Scientist: The site on Paramecium programmed cell death protein 5 is a largely helical patch of greasy side chains mixed with glutamines, glutamates and lysines. A minibinder has to cover the nonpolar surface while leaving the polar groups a partner or access to water.

The target is: MDQLDQKQLEQLKQQQAQKEQMEEIKKSILTQILTPEAKQRLANIKLVKPEKAELIEVQLCQWAKQGKITNQLSEDELIKLLEAAEGQKKQETKVTFQRRKLSSDDDDDI

The starting binder is: SRILRALARRLQIAIRRFYAKNKAYNEAILDAVERARRASGEERERLERRIRYLQERQQRMLDAFYDYSGPIMMQILQQ

In silico complex, binder last:
């Protein structure tokens, strides 16, 4: 009884503390490496697509820790990464035409 | 550009695979946790070892994803 409960409580407590610490470190890093416009854009995207935003945040933090960020990332650069990662909006078009996506083709229409 | 589209496609495939694998790990871990809460003795110990094993594999999969995807994302920014 108390061994199992105490072990579960300790694991939950450590997980919560670790999550809070990681979130504060992430916020600090992102504030340093994103322009204000990029930071605001990422916050807005996190409201709509939280999984995609988290994926990008983790990558940005890894680059910062590796010393690969020499200048702040701009809003345009952030959008470029997000659009490249966002293939789900294009799923239906891929059904048709991996070899030609030029609109003129269409397929013969399509 | 053609290079940018190829990089984006590689990234999108990797992300889709990552989400599918991560979801499967999350579901397996949750199931093992719920069963461990109801078990005792040797069965509970076995389930706790399985939870740690699944968490370790999930972490390795996450590390591999970013090792693969990071350079692709950097190349995208350089286009």
């Amino acid at each position: 009884m108390d061994q199992l409960d105490q072990k579960q409580l300790e694991q939950l407590k450590q997980q919560q503390a670790q999550k809070e610490q990681m979130e504060e470190i992430k916020k600090s890093i992102l504030t340093q490496i994103l322009t204000p416009e990029a930071k605001q854009r990422l916050a807005n995207i996190k409201l709509v697509k939280p999984e995609k935003a988290e994926l990008i945040e983790v990558q940005l933090c890894q680059w910062a820790k590796q010393g690969k960020i020499t200048n702040q990332l701009s809003e345009d650069e952030l959008i470029k990464l997000l659009e490249a990662a966002e293939g789900q909006k294009k799923q239906e078009t891929k059904v048709t035409f991996q070899r030609r996506k030029l609109s003129s083709d269409d397929d013969d229409d399509i | 550009s053609r290079i940018l589209r190829a990089l984006a496609r590689r990234l999108q495939i990797a992300i889709r695979r990552f989400y599918a694998k991560n979801k499967a790990y999350n579901e397996a871990i949750l199931d093992a946790v719920e069963r461990a809460r109801r078990a005792s003795g040797e069965e509970r110990e076995r389930l706790e070892r399985r939870i740690r094993y699944l968490q370790e594999r999930q972490q390795r999969m996450l590390d591999a994803f970013y090792d693969y995807s990071g350079p692709i994302m950097m190349q995208i920014l350089q286009q």

How do they meet?

Colleague: The structures and outcomes here are all model predictions, untested by experiment. The binder's first helix lies against target L55, A84 and A85, and its second against target Q59, W63 and L81. Residues are the binder's unless I say target. Each mutant is made from, and compared with, the template, meaning the best design so far.

Scientist: If F65M and Y66W, in the second helix, are the only differences from the template, does binding stay the same?

Colleague: No, it is predicted to fall sharply. In the template, F65 rests on target L55, while Y66 hydrogen-bonds to that residue's backbone and lies against target V58, Q59 and Q62. The mutant has no reliable placement. Trading one ring for a flexible chain while enlarging its neighbour may spoil the fit.

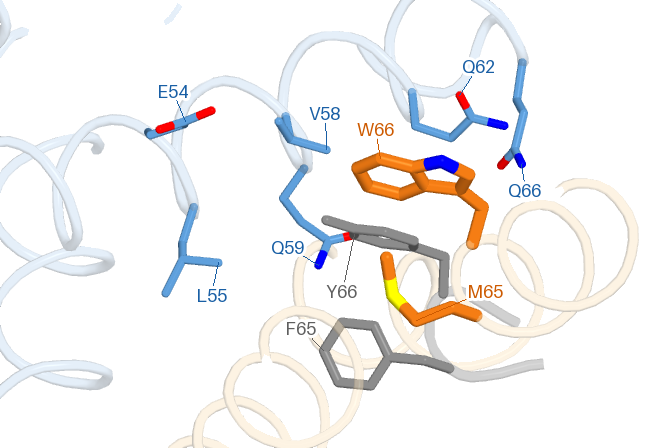
Y66W and F65M near target L55, V58 and Q59, with old side chains gray, new ones orange and target residues blue. Throughout, dashed lines are the polar contacts of just the one model drawn; only those that persist from model to model count as bonds in the text.

Scientist: Is M73K an upgrade?

Colleague: No, a large predicted downgrade. M73, on the second helix, nestles among target I56, Q59, W63 and L81. The lysine's contacts are uncertain, but placing a charge in such greasy surroundings is probably costly.

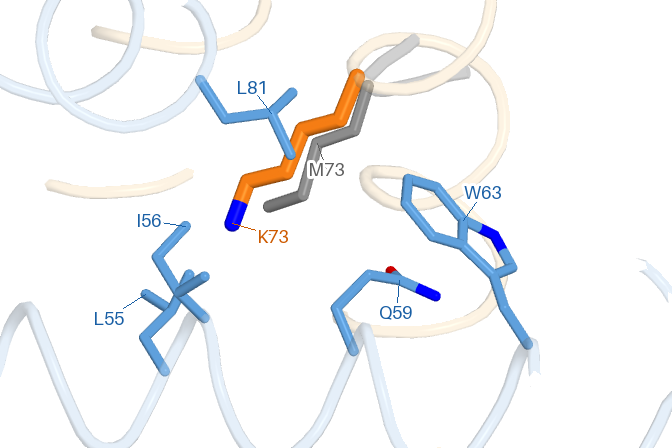
M73K near target I56, Q59, W63 and L81.

Scientist: Do R52W, F65V, M74W and L77K improve affinity?

Colleague: No, predicted affinity drops steeply. In the template, M74 touches target W63 and K68, L77 touches target W63, E77 and L81, and R52 has no lasting partner. The mutant finds no clear binding mode. Charging position 77 or shrinking F65 could weaken nonpolar packing, but the four mutations cannot be separated.

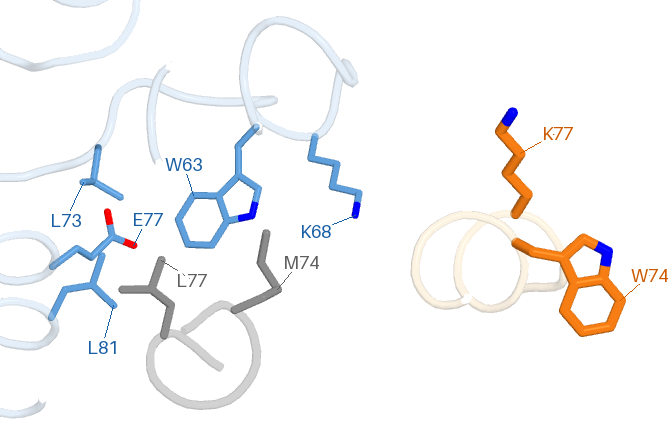
L77K and M74W near target W63, K68, E77 and L81.

Scientist: Is L77F likely to hurt the interaction?

Colleague: Yes, it is predicted to hurt badly, leaving no trustworthy complex. Phenylalanine is still hydrophobic, so I infer that shape matters too: a rigid ring may not fit where leucine meets target W63 and L81.

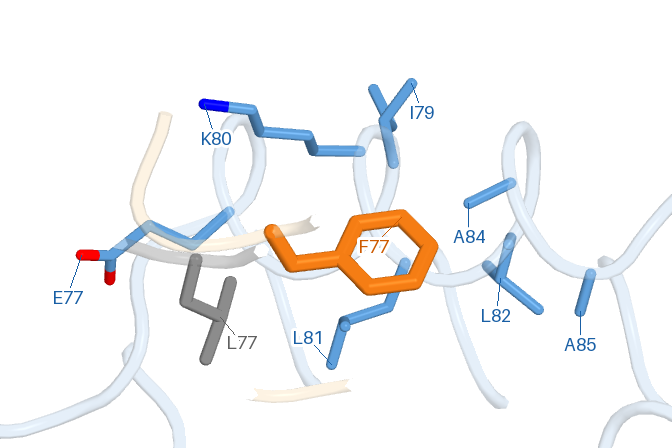
L77F near target E77, K80 and L81.

Scientist: With only Y19K and Y66M, does binding remain the same?

Colleague: No, it is expected to decrease. Y19, on the first helix, hydrogen-bonds to the backbone of target E51 and covers target L55; lysine trades both for a salt bridge to target E51. M66 keeps target V58 and Q59 but loses target Q62 and the bond to target L55. G70 also loses its backbone hydrogen bond to target Q59. The new charge pair apparently cannot offset the combined changes.

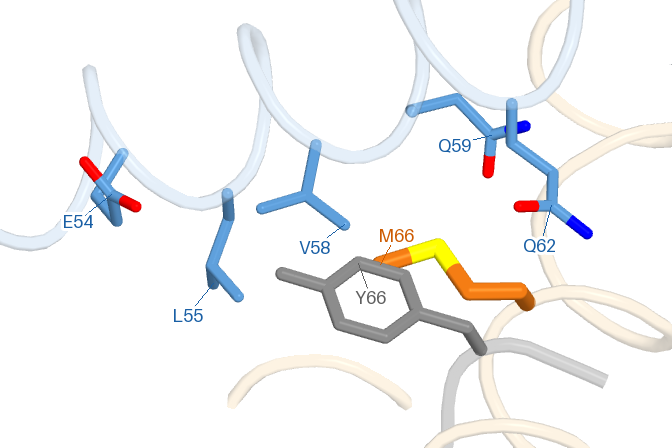
Y66M near target L55, V58, Q59 and Q62.

Scientist: Are Y19H, Y66F, M74F and L77F together an upgrade?

Colleague: No, a severe downgrade in the model. All four alter interface side chains, and their new contacts cannot be assigned. L77F is damaging alone and may be explanation enough, so this says little about the others.

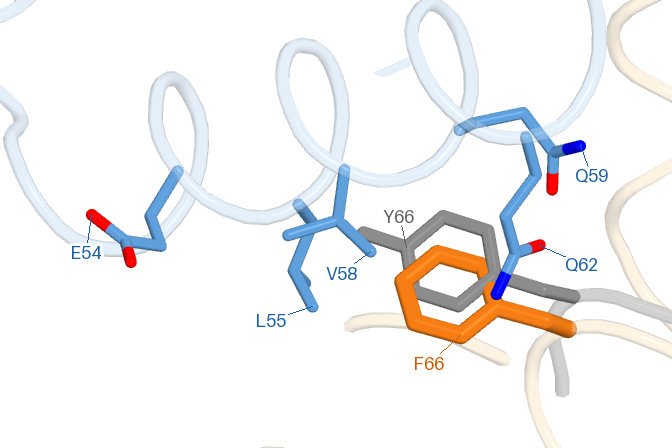
Y66F near target L55, V58, Q59 and Q62.

Scientist: Tell me whether R9Y, R44M, M73I and M74K improve affinity.

Colleague: No, computed affinity falls far, with no convincing placement. In the template, R9 has no steady partner and R44 touches target L4. Both methionines lie against target W63, so branching at 73 or charge at 74 might disturb that packing, though neither is isolated.

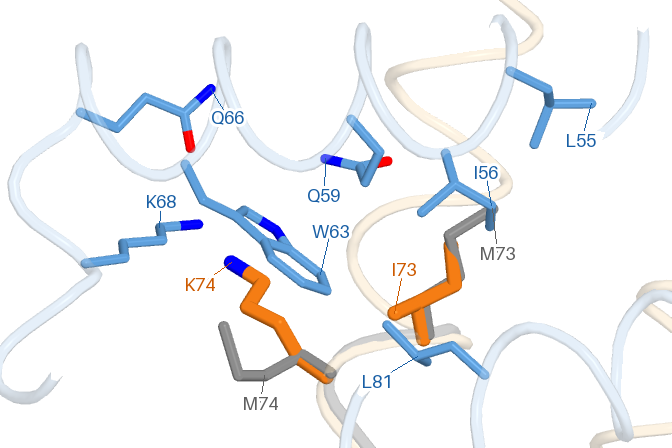
M73I and M74K near target I56, W63, K68 and L81.

Scientist: Are F65M and I76Y likely to hurt?

Colleague: Yes, the predicted harm is large. I76, late in the second helix, sits against target L81 and A84, and its backbone hydrogen-bonds to target K80. The mutant's arrangement is unresolved. Tyrosine may be too bulky there, or the loss of the F65 ring may matter.

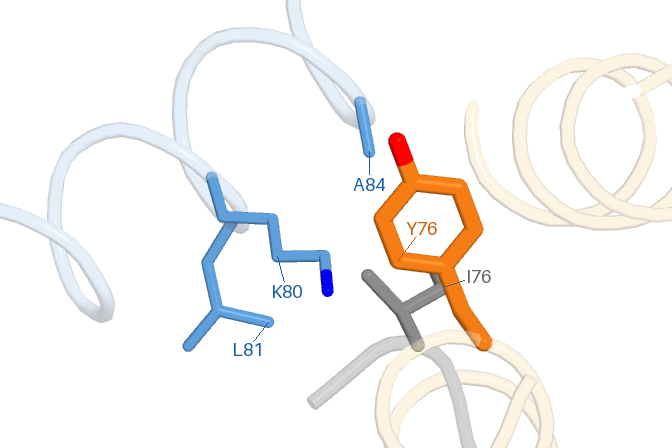
I76Y near target K80, L81 and A84.

Scientist: If I76M and L77S are the only differences, is binding unchanged?

Colleague: No, modelled binding is much weaker, and no dependable structure emerges. Serine is small and polar, so it probably cannot cover target W63 and L81 as leucine does. The more flexible methionine at 76 may also contribute.

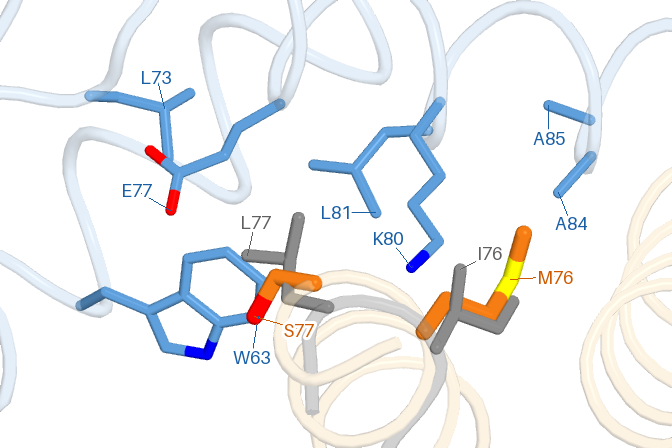
L77S and I76M near target W63, E77, K80 and L81.

Scientist: Is K21A with K23R, in the first helix, an upgrade?

Colleague: Yes, a predicted upgrade, and this mutant becomes the template. Neither position holds a steady contact with the target before or after, so contacts do not explain it. Alanine favors helices, which might help.

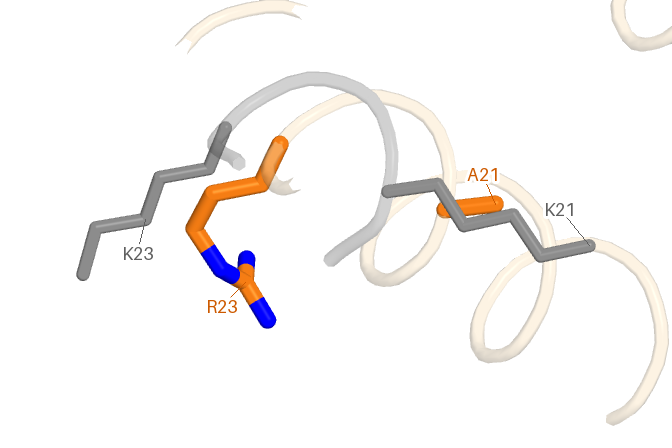
K21A and K23R, with no target residue close enough to draw.

Scientist: Do Q12R and Y19F raise affinity?

Colleague: No, predicted affinity plunges. In this template, Q12 hydrogen-bonds to the backbone of target A84 and touches target A85, E86 and G87. Arginine brings length and charge there, while phenylalanine removes the hydroxyl of Y19 beside target E51. Without a credible mutant complex, the cause remains open.

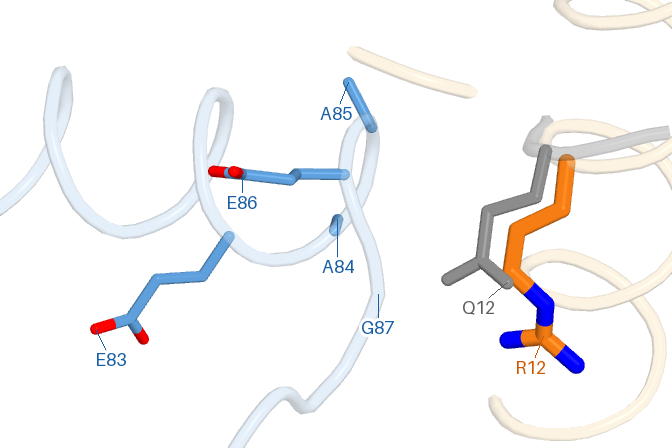
Q12R near target A84, A85, E86 and G87.

Scientist: Should I expect L11F and M74I to hurt the interaction?

Colleague: Yes, severely, according to the model, which cannot place the mutant reliably. L11 lies against target A84 and A85, and M74 against target W63. Alanines let helices approach closely, perhaps leaving no room for a ring, and isoleucine lacks methionine's reach. Either could be responsible.

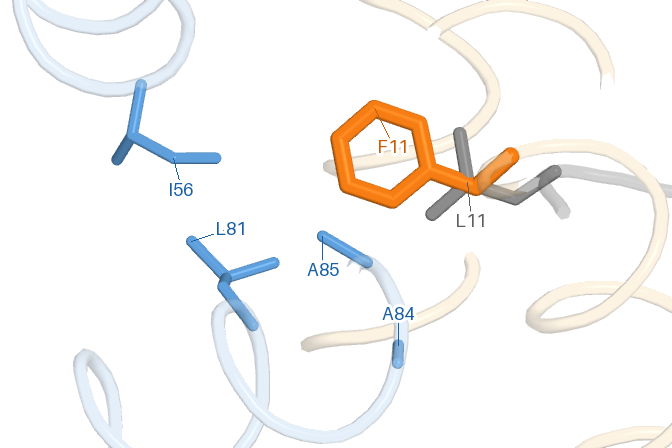
L11F near target I56, L81, A84 and A85.

Scientist: If P71D is the only difference, does binding stay the same?

Colleague: No, it is predicted to increase, so P71D joins the template. Neither side chain steadily contacts the target, but proline strains helices, and replacing it may let the second helix settle differently. S69 gains a hydrogen bond to target Q59, and I76 now leans on target K80. Meanwhile Q12 leaves target A85, and Y19 and Y66 lose their hydrogen bonds to the target's backbone, suggesting that those bonds are dispensable.

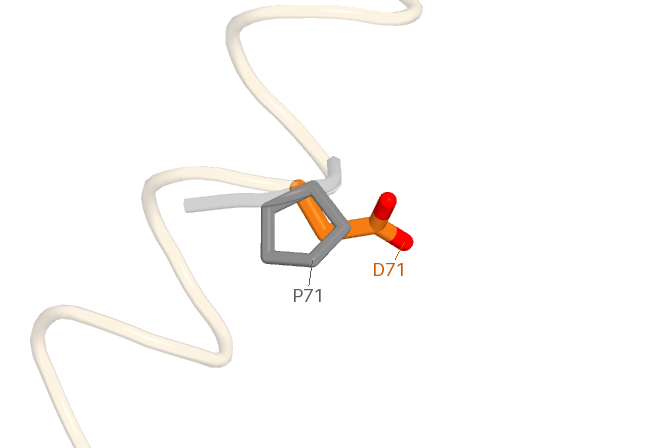
P71D, with no target residue close enough to draw.

Scientist: Is the combination of Q12S, Y19L, E34L and Y66L an upgrade?

Colleague: Yes, a computed upgrade, and all four enter the template. L19 touches target E51 as well as target L55. L66 keeps the tyrosine's packing against target V58 and Q59, and its backbone hydrogen-bonds to the latter. S12 gives up the bond to target A84 and only grazes that region, while position 34 still has no steady partner. Elsewhere, F18 reaches target L55 and R23 forms a salt bridge with target E51. Smaller side chains may let the helices seat better, but no single mutation can take the credit.

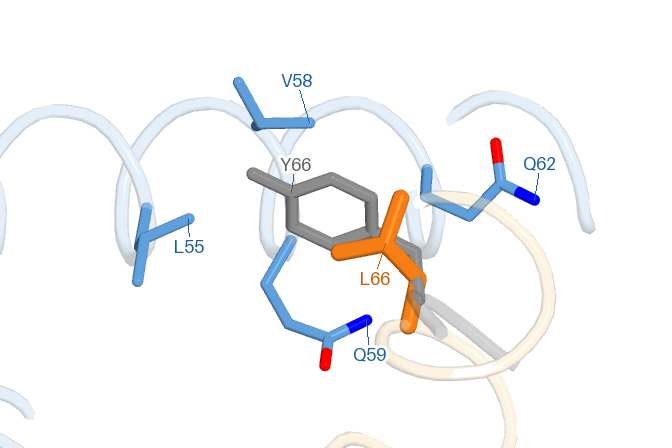
Y66L near target L55, V58, Q59 and Q62.

Scientist: Does L66F improve affinity?

Colleague: No, predicted affinity is about steady, and the template keeps leucine. The ring adds target L55 and Q62 to the existing packing, but the backbone hydrogen bond to target Q59 disappears. The gain and loss may cancel.

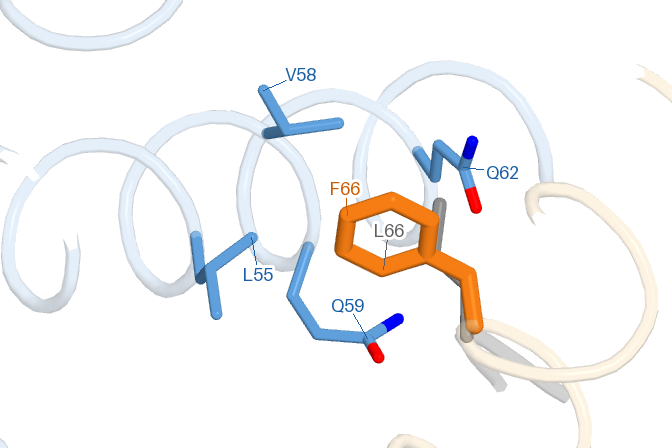
L66F near target L55, V58, Q59 and Q62.

Scientist: Are A8S, R23E, L66Y and M73L likely to do harm?

Colleague: Yes, the modelled interaction is far weaker. E23 loses the salt bridge to target E51, whose charge it now shares. S8 only brushes target A84, where alanine sits snugly, and L73 misses target I56 while keeping methionine's other partners. Y66 adds target L55 and Q62, L19 loses target E51, and I76 shifts from target L81 to target A84. The lost charge pair and thinner packing at 8 and 73 are plausible causes, though none is isolated.

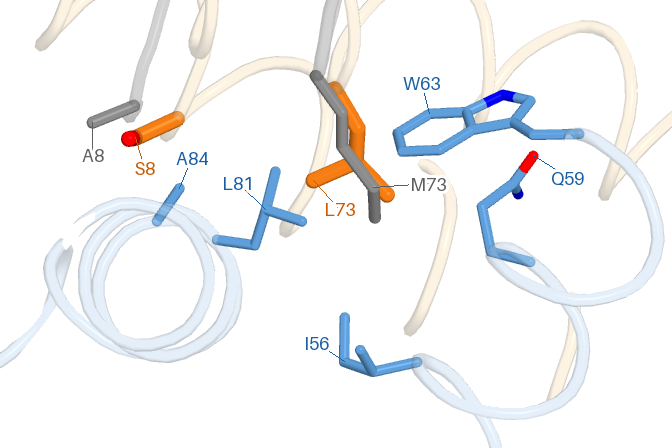
M73L and A8S near target I56, W63, L81 and A84.

Scientist: With Q79E alone, does binding remain the same?

Colleague: Yes, it is predicted to stay about the same, so the template is unchanged. This residue, at the binder's tail, only skims target K80 in either form. An opposite charge probably adds little when so loosely held.

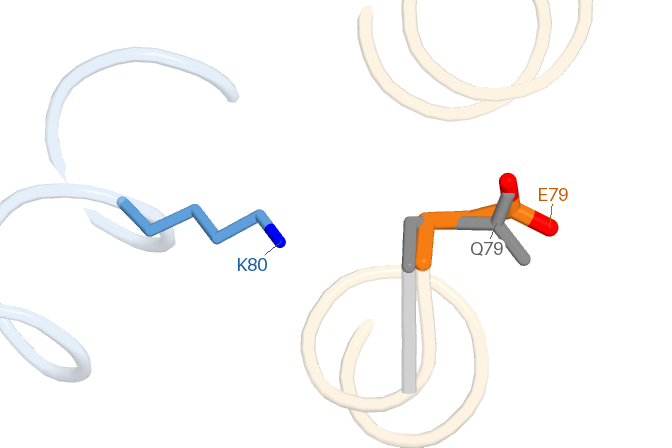
Q79E near target K80.

Scientist: Is F18T, in the first helix, an upgrade?

Colleague: No, a predicted downgrade. Threonine still touches target L55 and L19 picks up target K52, but M73 loses target I56. The smaller, more polar side chain may cover the target's leucine less well and let the binder shift.

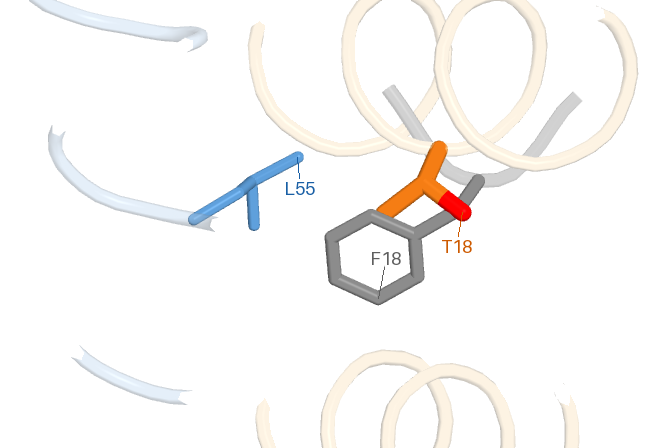
F18T near target L55.

Scientist: Which design is best overall?

Colleague: The template carrying Q12S, Y19L, K21A, K23R, E34L, Y66L and P71D. It is predicted to bind far better than the start, with a confidently modelled interface.

Its sequence is: SRILRALARRLSIAIRRFLAANRAYNEAILDAVLRARRASGEERERLERRIRYLQERQQRMLDAFLDYSGDIMMQILQQ

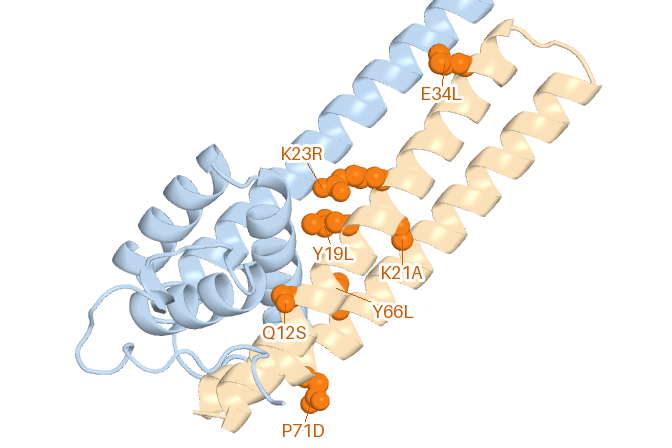
The final complex, with the target pale blue, the binder pale orange and side chains that differ from the start as orange spheres.

Scientist: What does this target want from a binder?

Colleague: The predictions favor closely fitted nonpolar side chains, above all methionine at 73 and leucine at 77 against target W63 and L81, flanked by M74 and I76. A8, L11 and I15 cover target A84 and A85, while F18, L19 and F65 gather around target L55. Position 66 accepts leucine or phenylalanine. Polar partners complete the fit: S69 and the backbones of 66 and 70 bond to target Q59, and R23 pairs with target E51. Within the second helix, aspartate is favored over proline at 71.

Single mutations argue against lysine at 73, phenylalanine at 77 and threonine at 18. The predictions also disfavor mutants with rings at 11 or 76, polar residues at 77, no ring at 65 or an acid at 23, but those warnings are less certain because each comes with other mutations.